The target is a helix-turn-helix protein from Fibrobacteraceae.

Target sequence: MYQKHTKEEWAKAYELHKDGYDSPSISRLTGLELSEIKRHIRLYRQTGCWQTERKTNVRSTPALRRTVIDAVVKKSLSYAEVIAKYSISFTSLSSWLRKYRHGGYEELLAS

Starting minibinder sequence: MKSEEEKRRELEESFDDFIFDYRQLFREAKEKGYSAKELKKLIEDFVEDYEIFKKVFGEPDEEEKKEFEELLKEMIEEYRKKAQ

In silico complex, binder last:
Amino acid sequence: MYQKHTKEEWAKAYELHKDGYDSPSISRLTGLELSEIKRHIRLYRQTGCWQTERKTNVRSTPALRRTVIDAVVKKSLSYAEVIAKYSISFTSLSSWLRKYRHGGYEELLAS
Amino acid sequence: MKSEEEKRRELEESFDDFIFDYRQLFREAKEKGYSAKELKKLIEDFVEDYEIFKKVFGEPDEEEKKEFEELLKEMIEEYRKKAQ
Repeated sequence: MYQKHTKEEWAKAYELHKDGYDSPSISRLTGLELSEIKRHIRLYRQTGCWQTERKTNVRSTPALRRTVIDAVVKKSLSYAEVIAKYSISFTSLSSWLRKYRHGGYEELLAS
Repeated sequence: MKSEEEKRRELEESFDDFIFDYRQLFREAKEKGYSAKELKKLIEDFVEDYEIFKKVFGEPDEEEKKEFEELLKEMIEEYRKKAQ
């Protein structure tokens, strides 16, 4: 089952956050994973919305992956510049670069 | 120009996302029944990306290092089970 925790656990996390508990305490009290709690709190601060369900990351398109990799390889933009410019995660960028180095555009764009 | 506070905040946010992403990849790997070979690659990628992360964002603090080490330990334990 992809969803590890129930909506009730995330609702409890929200109430604990409102009551001033820090992320390690919320993790201990709910059983939710610490990095997920930190991410939810950050998104809540940015959007004003507390999500009660885990959402998977939006799947990148081949066009985005191509554009991002070209920015690094052809235009010599740094990791930090690309992450900021395209609003992508460090992990996605590193994964795409690894694929490109291993099998070029064929491997990068295959999915 | 970024202040030291902005640099630290950027590191923290990126590190949390980095750990979150790899915890999700590891959960998916377990659900999909990754082989020992596939788990070894995931571990290698995780360690490589941690080294790259440090070059890009700077040195994680002690709590962040413990989070990295905890996930790495979990992955290695799963790898050892599959490698038997």

Every structure and every change in binding described here is computed, not measured.

## Position 20

Scoring Phe20 to Tyr, in the binder's first helix, suggests essentially unchanged binding. Either ring lies against target Glu36 and Arg39, and the added hydroxyl finds no steady partner. The starting design remains the baseline, the best design so far.

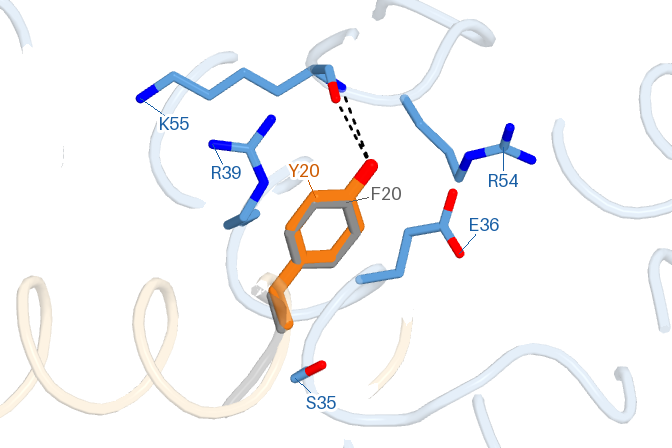
Phe20 to Tyr near target Glu36 and Arg39, with the old side chain gray, the new one orange and target residues blue. In every panel, a dashed line is a polar contact in that particular model; the text counts only contacts that most of the models share.

## Positions 21 and 24

Swapping Asp21 to Thr and Gln24 to Glu in the first helix is predicted to reduce affinity. Thr21 still touches target Thr91 but lacks the aspartate's hydrogen bonds to it and to target Ser89. Position 24 has no steady contact either way. The lost bonds are a plausible cause, though neither swap is tested alone, and both are dropped.

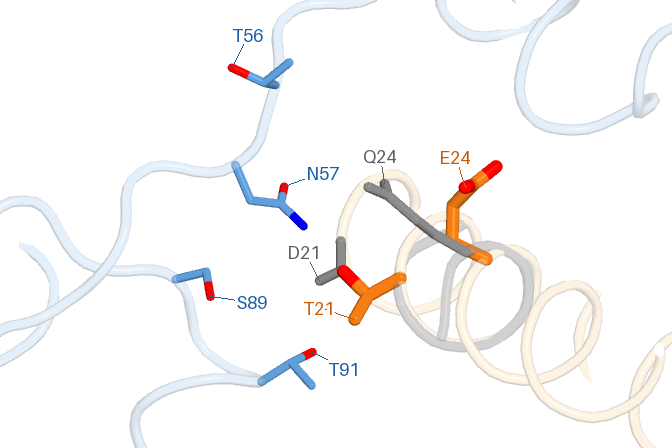
Asp21 to Thr and Gln24 to Glu, with target Asn57, Ser89 and Thr91.

## Position 49

Asp49 to Asn, in the second helix, brings a large predicted loss in affinity. The aspartate rests against target Phe90, hydrogen-bonds to Ser94 and forms a salt bridge with Arg98. Asparagine hydrogen-bonds to both polar partners but gives up the salt bridge and the ring contact. Since the side chains are similar in size, the charge probably matters, and Asp49 stays.

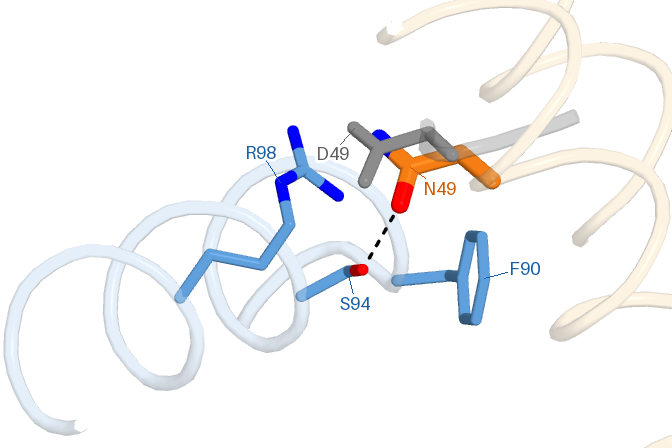
Asp49 to Asn, with target Phe90, Ser94 and Arg98.

## Positions 16 and 27

Between the baseline and a variant swapping Asp16 to Ser and Arg27 to Met, the prediction favors neither. Ser16 trades a salt bridge with target Lys38 for a hydrogen bond to target Arg42. Met27, further along the first helix, removes a like charge near target Arg54 and touches target Lys4. Gains and losses may cancel, and the baseline stands.

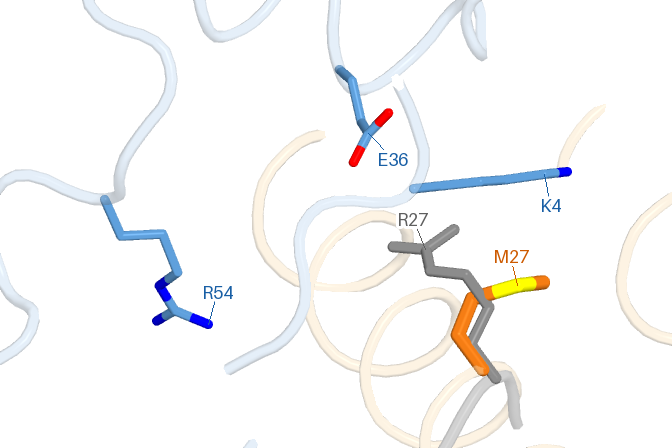
Arg27 to Met, with target Lys4, Glu36 and Arg54.

## Positions 27 and 49

Swapped into the baseline, Arg27 to Glu and Asp49 to Trp severely impair modelled binding. Glu27 touches target Tyr2. Trp49 spreads across target Tyr79, Phe90, Ser94 and Leu97 without the aspartate's polar bonds, while binder Asp21 leaves target Thr91 for Arg98. The bulky ring may be shifting the interface, and neither swap is kept.

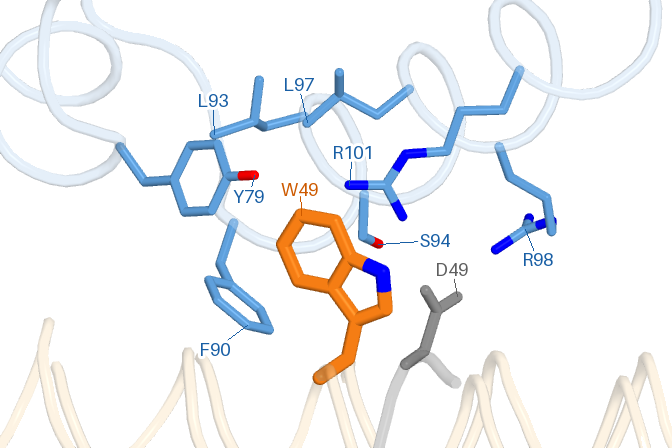
Asp49 to Trp, with target Tyr79, Phe90, Ser94, Leu97 and Arg98.

## Positions 18 and 67

With Phe18 to Tyr and Glu67 to Gln, the variant is predicted to bind about as well as the baseline. Tyr18 keeps the first helix's contact with target Phe90. In the third helix, Gln67 gives up a salt bridge to target Lys38 and lies against target Leu34. That bridge appears dispensable here, but the baseline stays.

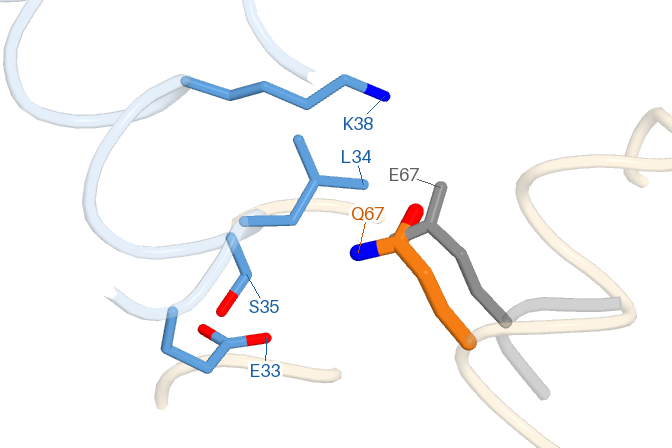
Glu67 to Gln, with target Leu34, Ser35 and Lys38.

## Positions 13 and 14

Scoring Glu13 to His with Ser14 to Asn suggests better binding. Position 13, early in the first helix, leaves target Arg42 and only grazes Leu43 and Gln46. Asn14 brushes target Ile83 and Phe90, whereas serine has no steady partner. Such faint contacts do not explain the gain. This variant becomes the baseline.

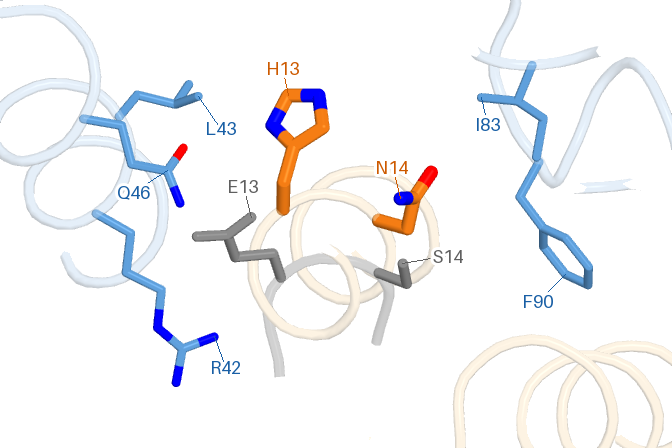
Glu13 to His and Ser14 to Asn, with target Arg42, Leu43, Gln46, Ile83 and Phe90.

## Position 49 again

Asp49 to Asn, compared with the new baseline, is predicted to reduce affinity sharply. Hydrogen bonds to target Ser94 and Arg98 again fail to make up for the salt bridge and the Phe90 contact. A neutral amide seems a poor substitute for this carboxylate, which is retained.

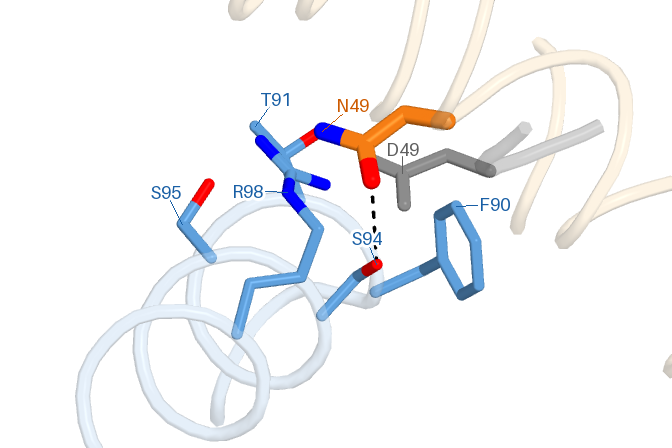
Asp49 to Asn, with target Phe90, Ser94 and Arg98.

## Positions 10 and 63

Glu10 to Asp with Glu63 to Asp yields no clear change in computed affinity. The glutamates, in the first and third helices, only skim the target, at Ala80 and at Lys38 and Arg42 respectively. The shorter aspartates make no steady contact, but there is apparently little to lose. The baseline holds.

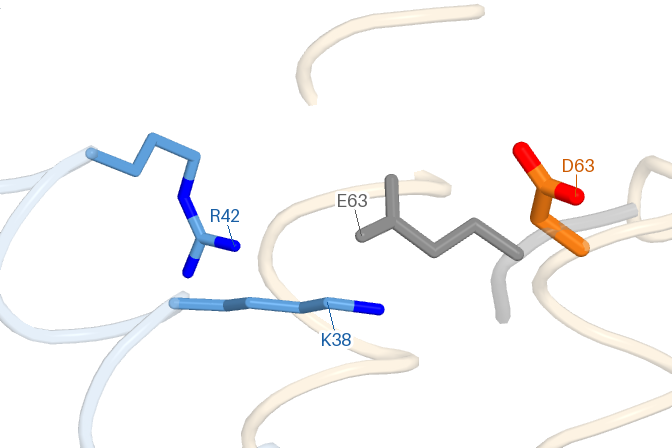
Glu63 to Asp, with target Lys38 and Arg42.

## Positions 49 and 63

Of the baseline and a variant swapping Asp49 to Phe and Glu63 to Asp, the baseline is by far the better predicted binder and is kept. Phe49 meets target Phe90, Ser94 and Leu97 but cannot pair with Arg98, and binder Asp21 and Tyr22 lose hold of target Thr91. Asp63, again out of contact, was tolerated in the previous variant, so suspicion falls on the ring.

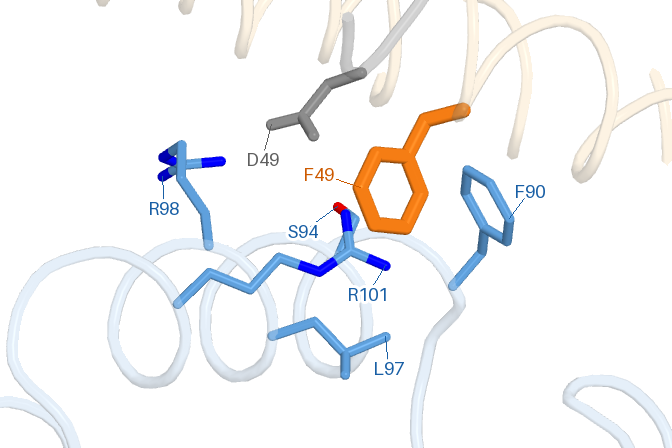
Asp49 to Phe, with target Phe90, Ser94, Leu97 and Arg98.

## Positions 31 and 49

Introducing Glu31 to Ile and Asp49 to Glu greatly impairs predicted binding. The variant cannot be placed reliably on the target, so its contacts are unknown. Glu31, in the first helix, has no steady partner in the baseline. Glu49 keeps the charge but may be too long for the site, although the isoleucine could share the blame. Both are discarded.

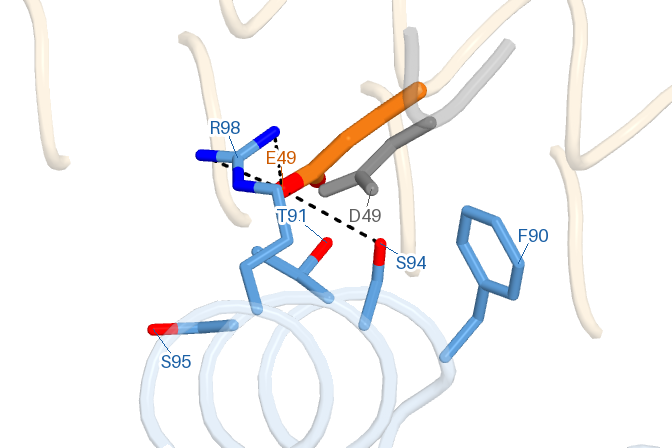
Asp49 to Glu, with target Phe90, Ser94 and Arg98.

## Position 13

Versus the baseline, the His13 to Leu variant is expected to be an equally good binder. Leucine settles against target Leu43, which histidine only grazes. The hydrophobic pairing evidently adds little, and His13 stays.

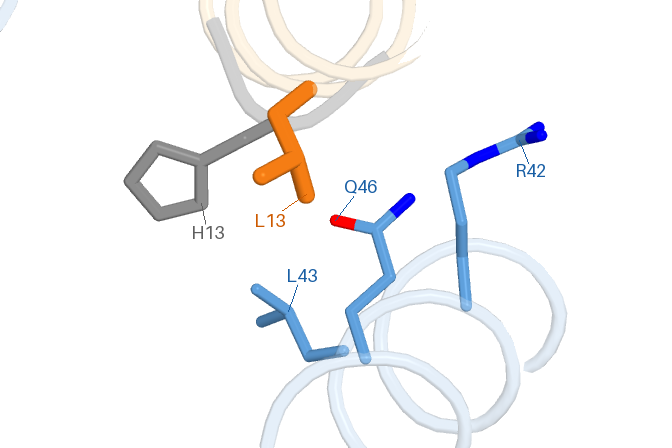
His13 to Leu, with target Arg42, Leu43 and Gln46.

## Positions 20 and 45

Scoring Phe20 to Asp with Asp45 to Gln suggests poorer binding. The ring, which in this baseline lies against target Arg54, gives way to a small acid that hardly reaches target Arg39. In the second helix, Gln45 still touches target Arg98 but forms no salt bridge. Either loss could contribute, and neither swap is adopted.

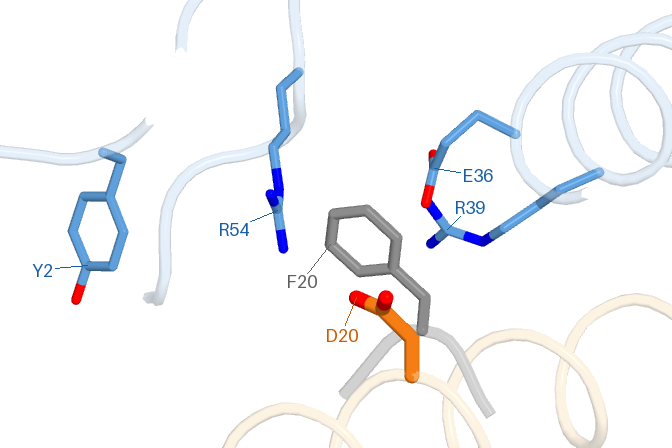
Phe20 to Asp, with target Glu36, Arg39 and Arg54.

## Position 45

Asp45 to Ile is predicted to preserve affinity. Isoleucine stays against target Arg98 without the salt bridge, so charge seems optional here, unlike at position 49. This hints that losing Phe20 is the costlier part of the previous variant. The baseline is unchanged.

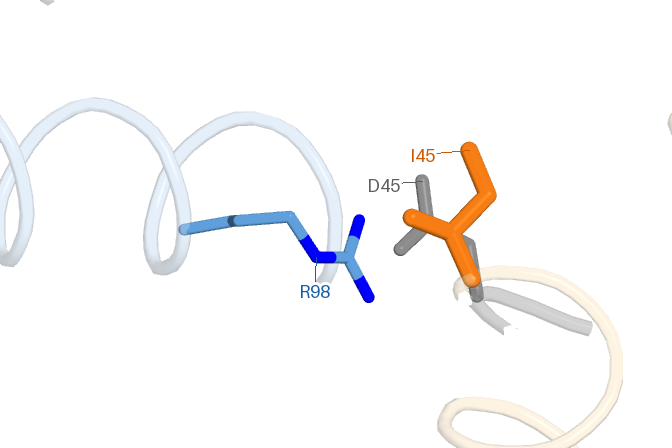
Asp45 to Ile, with target Arg98.

## Positions 13 and 27

His13 to Glu with Arg27 to Tyr gives a predicted gain in affinity. The restored Glu13 lies against target Arg42 and makes a hydrogen bond to it involving the backbone. Tyr27 only brushes target Tyr2, giving up the arginine's closer contact there and the salt bridge it makes in this baseline with target Glu36. Binder Glu12 gains a salt bridge to target Lys38. A better-seated first helix may be responsible, but neither swap can be credited alone. Both enter the baseline.

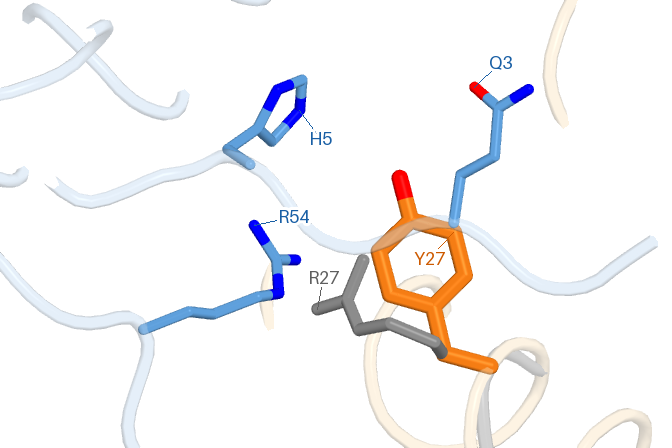
Arg27 to Tyr, with the old binder laid onto the new pose, near target Gln3, His5 and Arg54.

## Positions 12 and 52

Of the baseline and a variant swapping Glu12 to Gln and Ile52 to Asp, the baseline is predicted to bind far better and stays. Gln12 loses the salt bridge to target Lys38. In the second helix, Ile52 lies against target Tyr79 and Phe90, whereas aspartate scarcely reaches Phe90. A charge is probably unwelcome beside these rings, though both swaps may contribute.

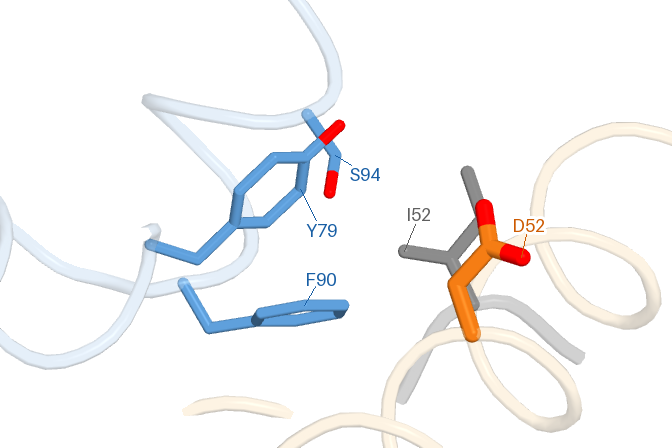
Ile52 to Asp, with target Tyr79, Phe90 and Ser94.

## Positions 18 and 53

Swapped into the baseline, Phe18 to Ile and Phe53 to Ala strongly impair modelled binding. The two rings meet target Phe90 from the first and second helices. Their smaller replacements still touch it but presumably enclose it less well, and binder Asp21 loses its hydrogen bond to target Ser89. Both phenylalanines are retained.

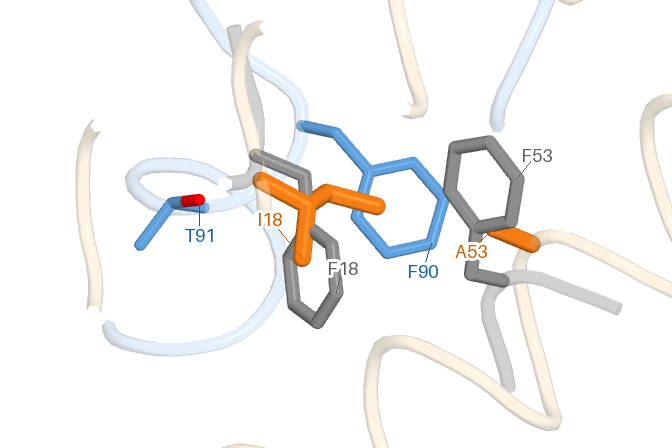
Phe18 to Ile and Phe53 to Ala, with target Phe90 and Thr91.

## Position 19

Versus the baseline, the Ile19 to Leu variant is predicted to be the stronger binder. Both side chains only graze target Ser35, so direct contact does not explain the gain. Elsewhere, binder Phe20 gains a backbone hydrogen bond with target Arg54 and binder Lys30 bonds to target Tyr2, while some other contacts lapse. Leucine, which suits helices better than isoleucine, may subtly reseat the first helix. The swap is kept.

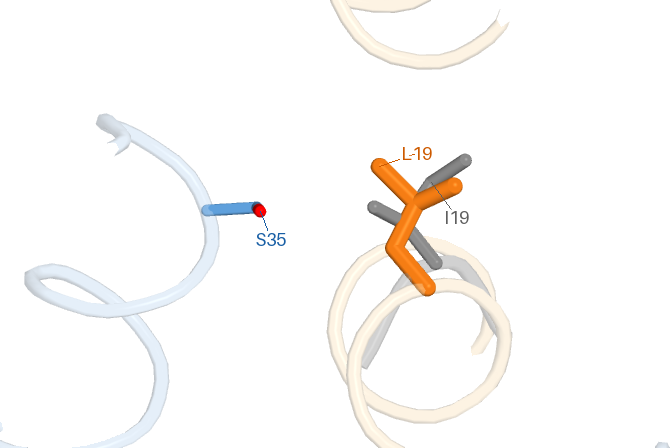
Ile19 to Leu, with target Ser35.

## The resulting design

This last variant is the best overall, with a confidently modelled interface and far better predicted binding than the start. Its net swaps are Ser14 to Asn, Ile19 to Leu and Arg27 to Tyr, the last now lying against target Tyr2, Lys4 and Arg54.

Final sequence: MKSEEEKRRELEENFDDFLFDYRQLFYEAKEKGYSAKELKKLIEDFVEDYEIFKKVFGEPDEEEKKEFEELLKEMIEEYRKKAQ

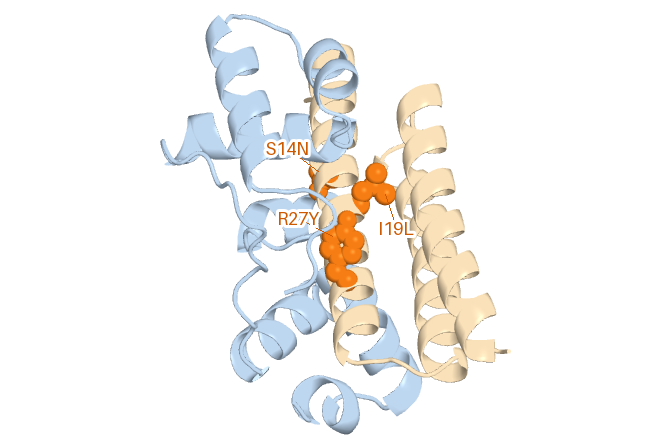
The final complex, with the target pale blue, the binder pale orange and side chains that differ from the start as orange spheres.

## What the target wants

Above all, the predictions favor aspartate at binder position 49, bonded to target Ser94 and Arg98. Every variant placing an amide, a ring or a longer acid there fares far worse. Around target Phe90 and Tyr79, they favor large hydrophobic side chains: aromatic rings at binder positions 18 and 53, and isoleucine at 52.

Along the binder's first helix, they favor a ring at 20, Asp21 for hydrogen bonds to target Ser89 and Thr91, and leucine at 19. The best design also sets acids at 12, 13, 16 and 17 against target Lys38, Arg39 and Arg42, though not all appear essential. Binder positions 10, 45, 63 and 67 tolerate some change. The predictions argue against replacing Asp49, shrinking the rings around target Phe90, or putting acids in place of binder Phe20 and Ile52.